# Shaping a helical minibinder against GrpE

How can a small protein hold on to a long, partly greasy helical surface? This site on GrpE from Verrucomicrobiota mixes leucines, isoleucines and a phenylalanine with charged and amide side chains. A binder must cover the hydrocarbon while leaving polar groups access to partners or water.

Target: MKAEETDKIKELNTENSSVEEVEESEEVASDQTEITEDQVPHENTEDQGEELAEVEKELTVEELLEQSRKEKEDLYQKVLRAAADFENFRKRTVREKDELRKYAISSLIEELLPALDNLDLGLSAADNHPEAKAVSDGFRMVAQQLTSILKSNGLECLDPVGDEFDPNFHESVGFQSSDEVEDHKIIQVVRKGYTLNGRILRAANVTVSSGPGDDSPGEKES

Starting binder: SFKIILEELIKLLQKMRKLLKKILDDSDDDGDGDDEEFEEKIEELKEILKEMKIVLKKIIKQSS

The binder is two helices joined by a loop, 64 residues in all, so any higher residue number belongs to the target. All structures are computed, and each verdict on binding is a prediction from the modelled interface, not a measurement. Each round modifies the reference, the best design so far.

## Round 1: G31E+D35E+F38I+S63D

Binder G31 grazes target R101, D35 forms salt bridges with K97 and R101, F38 rests against R101 and I105, and S63 meets A125. What do more acid and a smaller hydrophobe do?

Prediction: Binding is much weaker. The model cannot place the binder reliably, so no single replacement can be blamed.

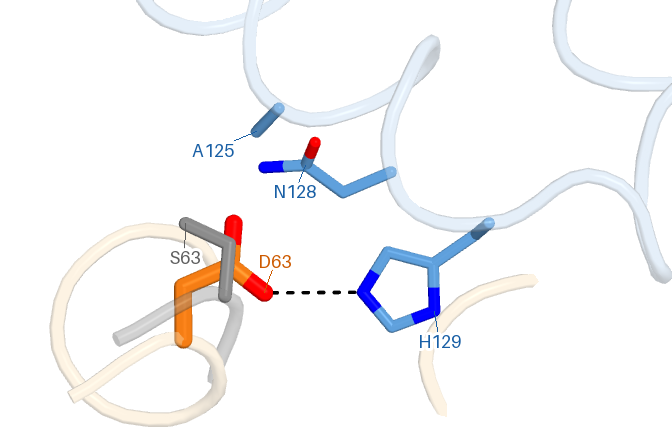
S63D near target A125, N128 and H129, with the old side chain gray, the new one orange and target residues blue. In every panel, a dashed line is a polar contact in that particular model; only those that persist from model to model count as bonds in the text.

## Round 2: L6F+L20Y+G31W+S63M

Binder L6 touches V135, S136 and F139, L20 touches L112 and L150, G31 skims R101, and S63 meets A125. Is there room for larger side chains?

Prediction: This variant is far less likely to bind, by the model. No dependable complex emerges, and crowding is only a possible cause.

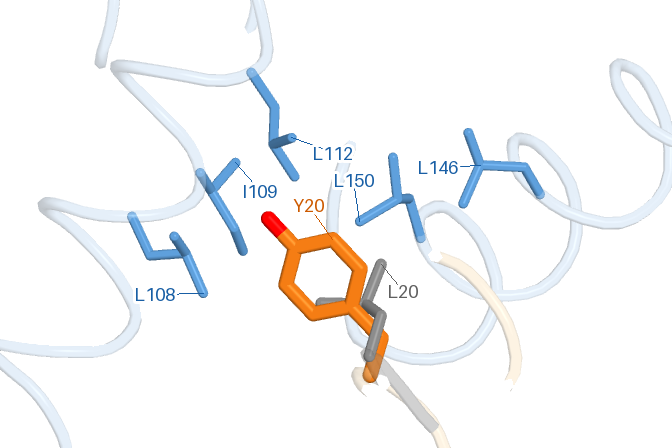
L20Y, laid onto the reference pose, among target L108, I109, L112, L146 and L150.

## Round 3: K53Q

Binder K53, on the second helix, has no lasting target contact. What does a neutral amide do there?

Prediction: Affinity rises sharply in the model. Q53 lies against A115 and hydrogen-bonds to N118, while binder L56 gains L119. Glutamine can both donate and accept hydrogen bonds, and probably settles here more easily than charged lysine. K53Q enters the reference.

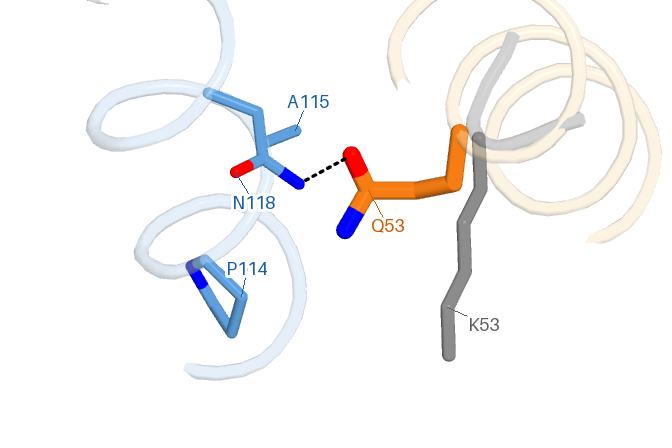
K53Q beside target P114, A115 and N118.

## Round 4: I60L

Binder I60 sits against target N118 and L121. Does moving the side chain's branch matter?

Prediction: Binding is weaker. L60 touches the same residues, so the contacts offer little explanation; isoleucine's shape may simply fit better.

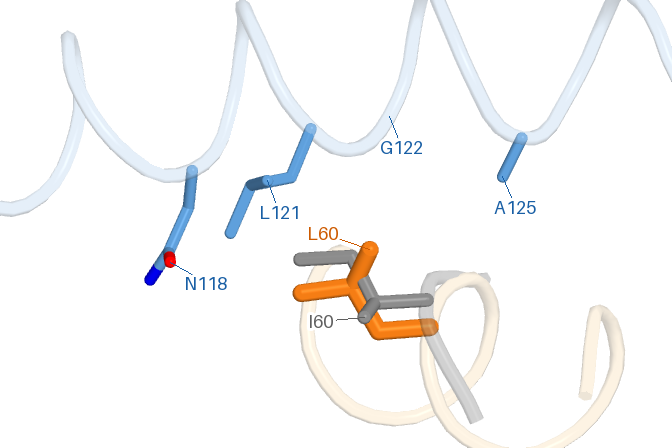
I60L with target N118, L121, G122 and A125.

## Round 5: I4G+Q14M+I42D+Q62A

Binder I4 has no regular partner, Q14 touches V142, I42 touches L108, and Q62 brushes H129. How does this mixed set fare?

Prediction: Modelled affinity falls steeply. M14 keeps V142, but D42 hardly reaches L108. A charge beside leucine and a helix-loosening glycine are both plausible costs, though neither is tested alone.

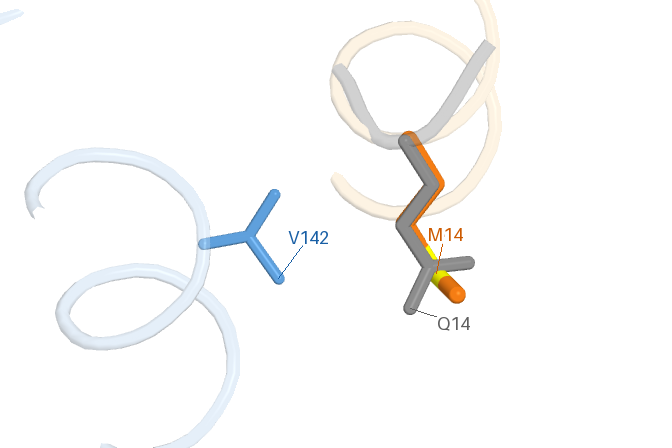
Q14M next to target V142.

## Round 6: F2W+L9V+L24V+D30Y

Binder F2 contacts A126, H129 and A132, L9 contacts F139, and L24 contacts I105 and N153; loop residue D30 has no stable partner. What follows from resizing them?

Prediction: The set is expected to weaken binding greatly. The binder's position becomes uncertain, leaving no contacts to interpret.

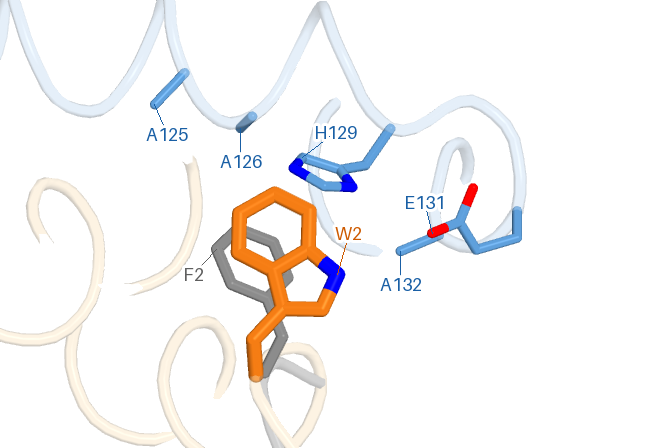
F2W near target A125, A126, H129, E131 and A132.

## Round 7: L24V

Binder L24 spans target I105 and N153. What does shortening it do on its own?

Prediction: Binding is far weaker. V24 keeps N153 but loses I105, and binder I42 parts from L108. Leucine's reach seems to matter, and this replacement could account for much of round 6.

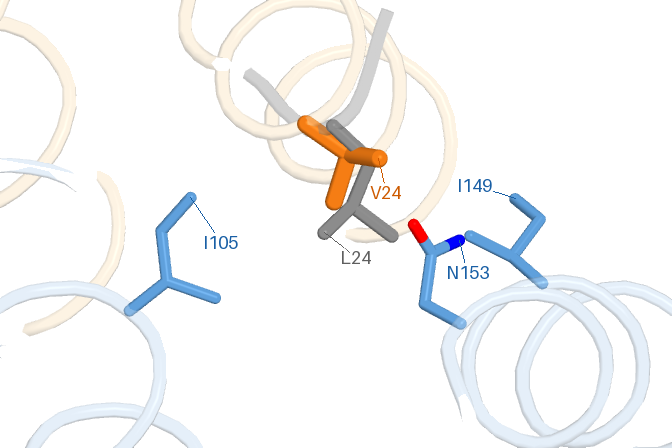
L24V with target I105, I149 and N153.

## Round 8: L6F

Binder L6 lies against V135, S136 and F139. How does an aromatic ring compare?

Prediction: The variant is less likely to bind, by the model. F6 adds A126 and A132, exactly the partners that binder F2 loses. The ring appears to displace its neighbor rather than cover fresh surface.

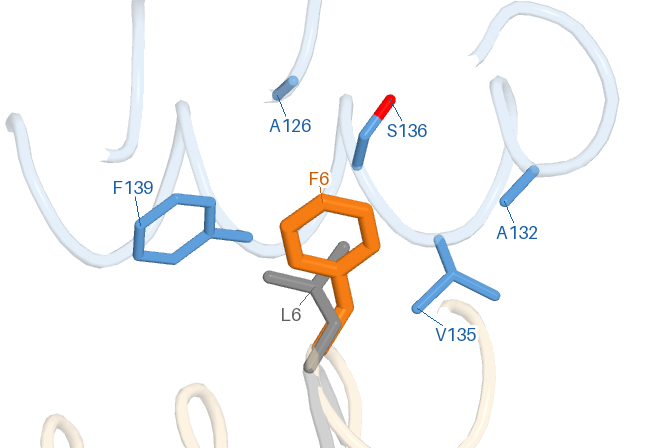
L6F among target A126, A132, V135, S136 and F139.

## Round 9: L6I+L9I+R17V+S63D

Binder L6 touches V135, S136 and F139, L9 touches F139, R17 touches Q145 and I149, and S63 touches A125. What do branched hydrophobes and an aspartate bring?

Prediction: Binding is stronger, and all four replacements join the reference. I6 and I9 keep F139, V17 adds L146, D63 hydrogen-bonds to N128, and binder I59 gains G122 and F139. Valine plausibly suits this greasy patch better than arginine, but the credit cannot be divided. S63D also appears in round 1, so a poor combination need not condemn each member.

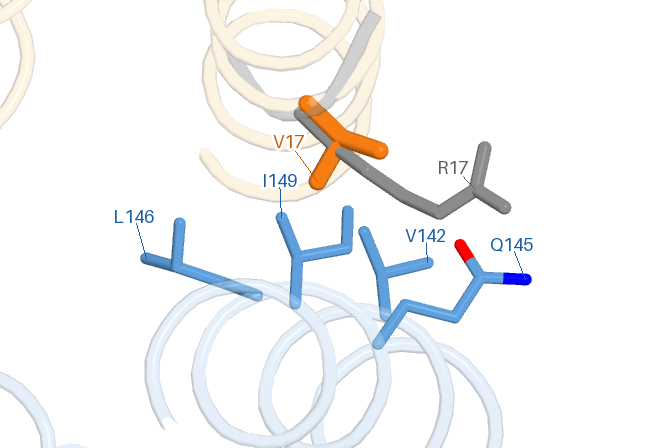
R17V facing target V142, Q145, L146 and I149.

## Round 10: I60A

Binder I60 covers target N118 and L121. Is a methyl group enough?

Prediction: Affinity drops a long way in the model. A60 has no persistent contact, and distant binder M16 loses L112 and L146. Together with round 4, this suggests that both size and shape count here.

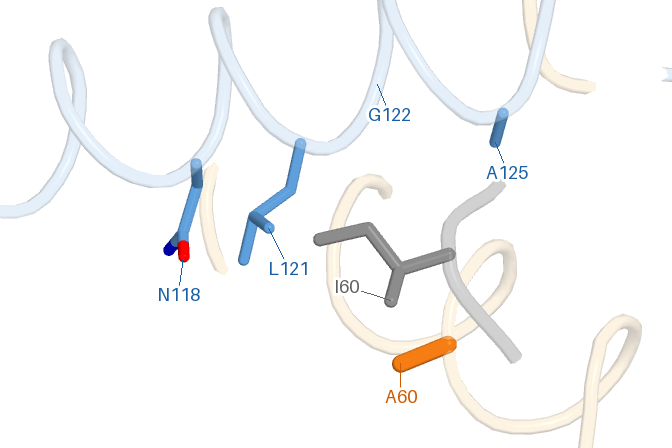
I60A opposite target N118, L121, G122 and A125.

## Round 11: D30L

Binder D30, in the loop, only brushes target D98. What happens when its charge goes?

Prediction: Binding is about the same, and the reference stays. L30 merely grazes R101, probably too peripheral a contact to matter.

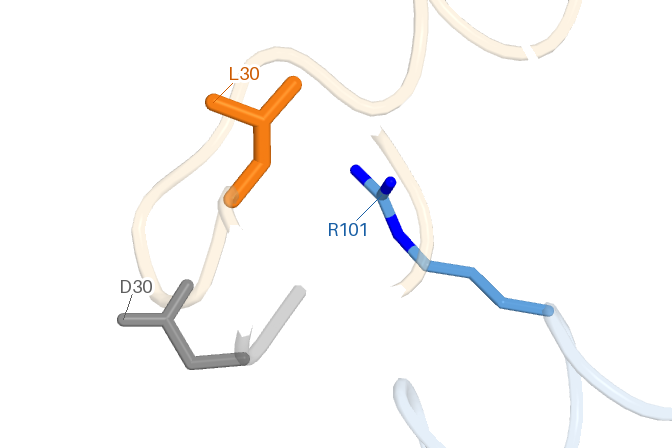
D30L near target R101, with the old binder laid onto the new pose.

## Round 12: F2N+G33A+K46N+I59A

Binder F2 touches A126, H129 and A132, and the G33 backbone hydrogen-bonds to R101. K46 meets L108 and pairs with E111, while I59 touches G122 and F139. How does the interface respond?

Prediction: Expected affinity falls heavily, with no trustworthy placement. Removing two hydrophobes and a salt-bridging lysine together may be too much.

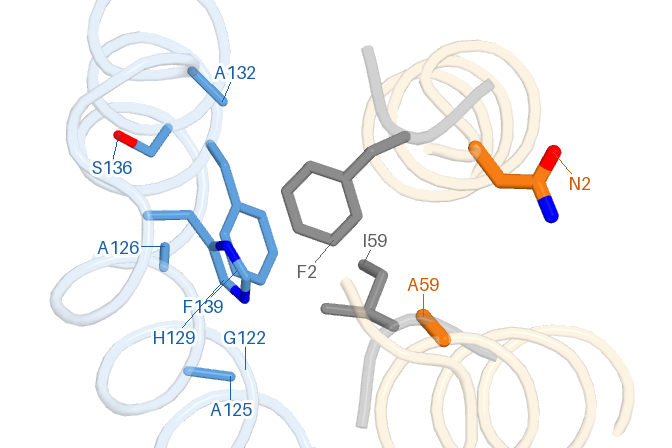
F2N+I59A around target G122, A125, A126, H129, A132, S136 and F139.

## Round 13: K3Y+L20S+K21S+D26N

Binder K3 meets A132 and V135, L20 meets I149 and L150, K21 meets I149, and D26 skims R101. Do neutral polar groups suit these places?

Prediction: Binding is much weaker, and the model settles on no clear arrangement. Serines would cover I149 and L150 poorly, though their role is not isolated.

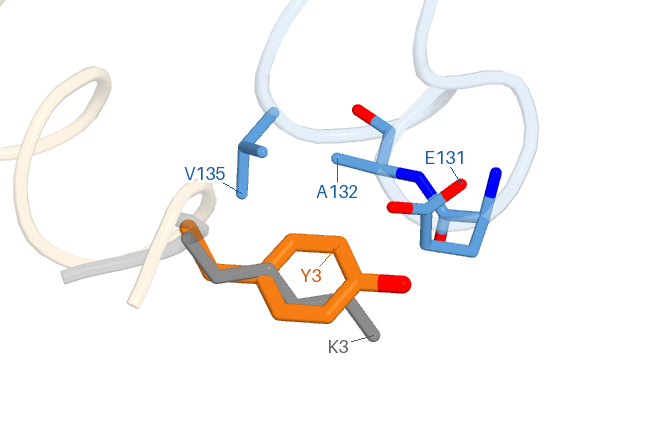
K3Y, laid onto the reference pose, beside target E131, A132 and V135.

## Round 14: I23W

Binder I23 rests on target I105. What does the largest side chain do here?

Prediction: Tryptophan is expected to weaken binding severely. W23 reaches both I105 and L108, but binder M16 loses L146 and L20 loses L150. Its bulk may lever the first helix away.

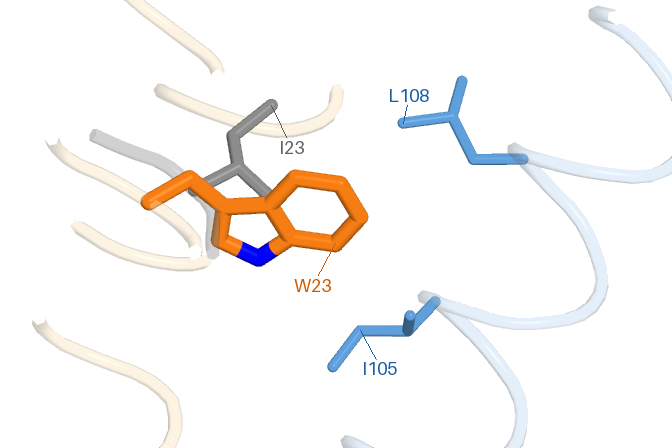
I23W against target I105 and L108.

## Round 15: L24I+G31E+L49Y+D63N

Binder L24 touches I105 and N153, G31 grazes K97, L49 touches E111 and L112, and D63 lies on A125 and hydrogen-bonds to N128. What is the net effect?

Prediction: Modelled affinity falls. Y49 hydrogen-bonds to the E111 backbone, N63 keeps its bond to N128, and E31 finds no partner. I24 loses I105, as valine does in round 7, making it a suspect.

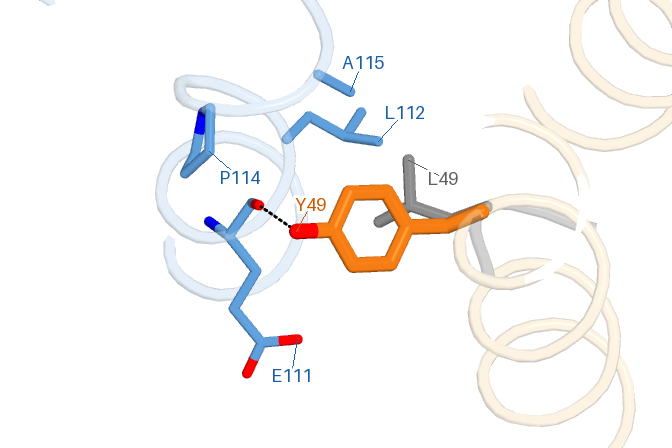
L49Y with target E111, L112, P114 and A115.

## Round 16: I6M+L13S+I23L+G33A

Binder I6 contacts V135 and F139, L13 contacts L119, F139 and V142, I23 contacts I105, and the G33 backbone bonds to R101. Where does this combination land?

Prediction: Binding is essentially unchanged, so the reference stands. M6 adds A126 and S136, S13 keeps only V142, and L23 and A33 make only glancing contacts. Flexible methionine may offset the losses, or those contacts may be dispensable.

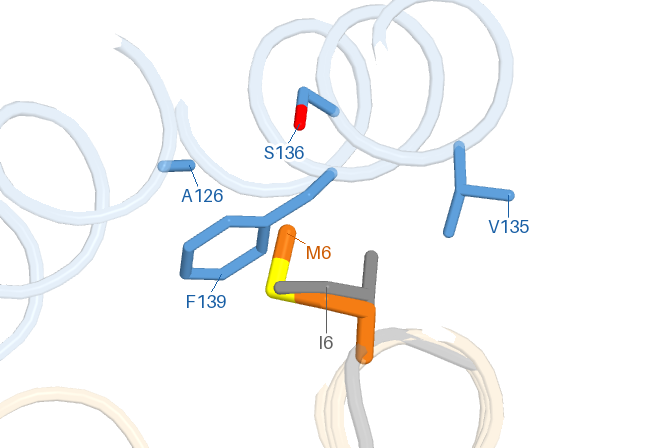
I6M among target A126, V135, S136 and F139.

## Round 17: I6S+L13M+F38N+D63N

Binder I6 and L13 share F139, F38 rests against R101 and I105, and D63 bonds to N128. What does a more polar set do?

Prediction: The variant is far less likely to bind, by the model, and its placement is unreliable. Lost hydrophobic cover at positions 6 and 38 is a reasonable but untested explanation.

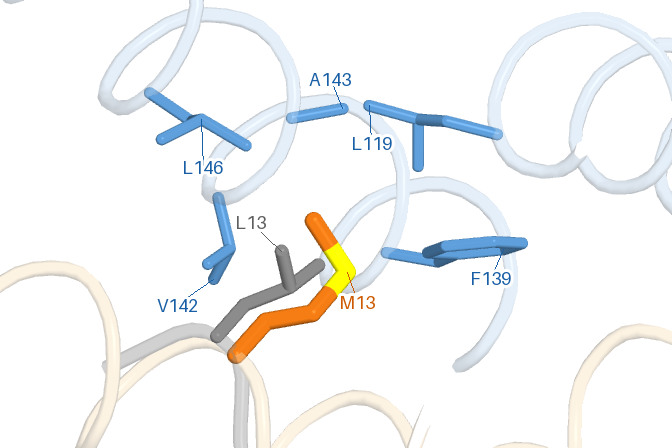
L13M near target L119, F139, V142, A143 and L146.

## What the target asks of a binder

The best design comes from round 9 and carries L6I+L9I+R17V+K53Q+S63D. Its interface is modelled with confidence, and its predicted binding is far stronger than the starting binder's.

Best design: SFKIIIEEIIKLLQKMVKLLKKILDDSDDDGDGDDEEFEEKIEELKEILKEMQIVLKKIIKQDS

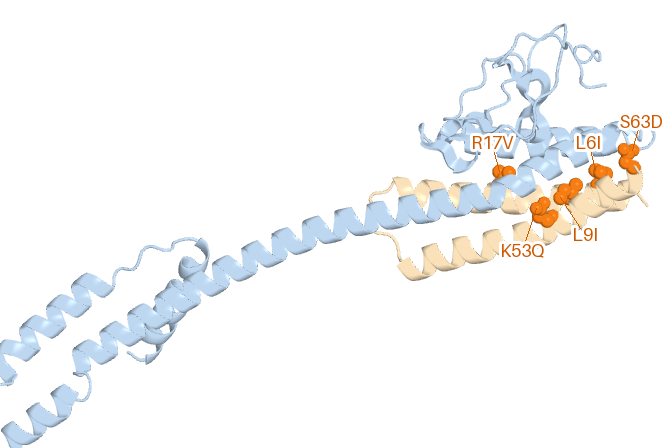
The final complex, with the target pale blue, the binder pale orange and side chains that differ from the start as orange spheres.

The predictions favor an aliphatic stripe with well-placed polar partners. The clearest evidence, from single replacements, supports binder Q53 beside target N118, I60 against N118 and L121, and L24 reaching I105.

With less direct support, they favor medium hydrophobes at binder positions 6, 9 and 59 around target F139, and at 17 and 20 along L146, I149 and L150. The best design also retains F2 and F38, salt bridges from D35 to K97 and R101 and from K46 to E111, and a hydrogen bond from D63 to N128. Loop position 30 appears tolerant.

The predictions argue against large rings at positions 6 and 23, and against shortening 24 or 60. An added contact is no guarantee of a gain, especially when neighboring residues lose theirs.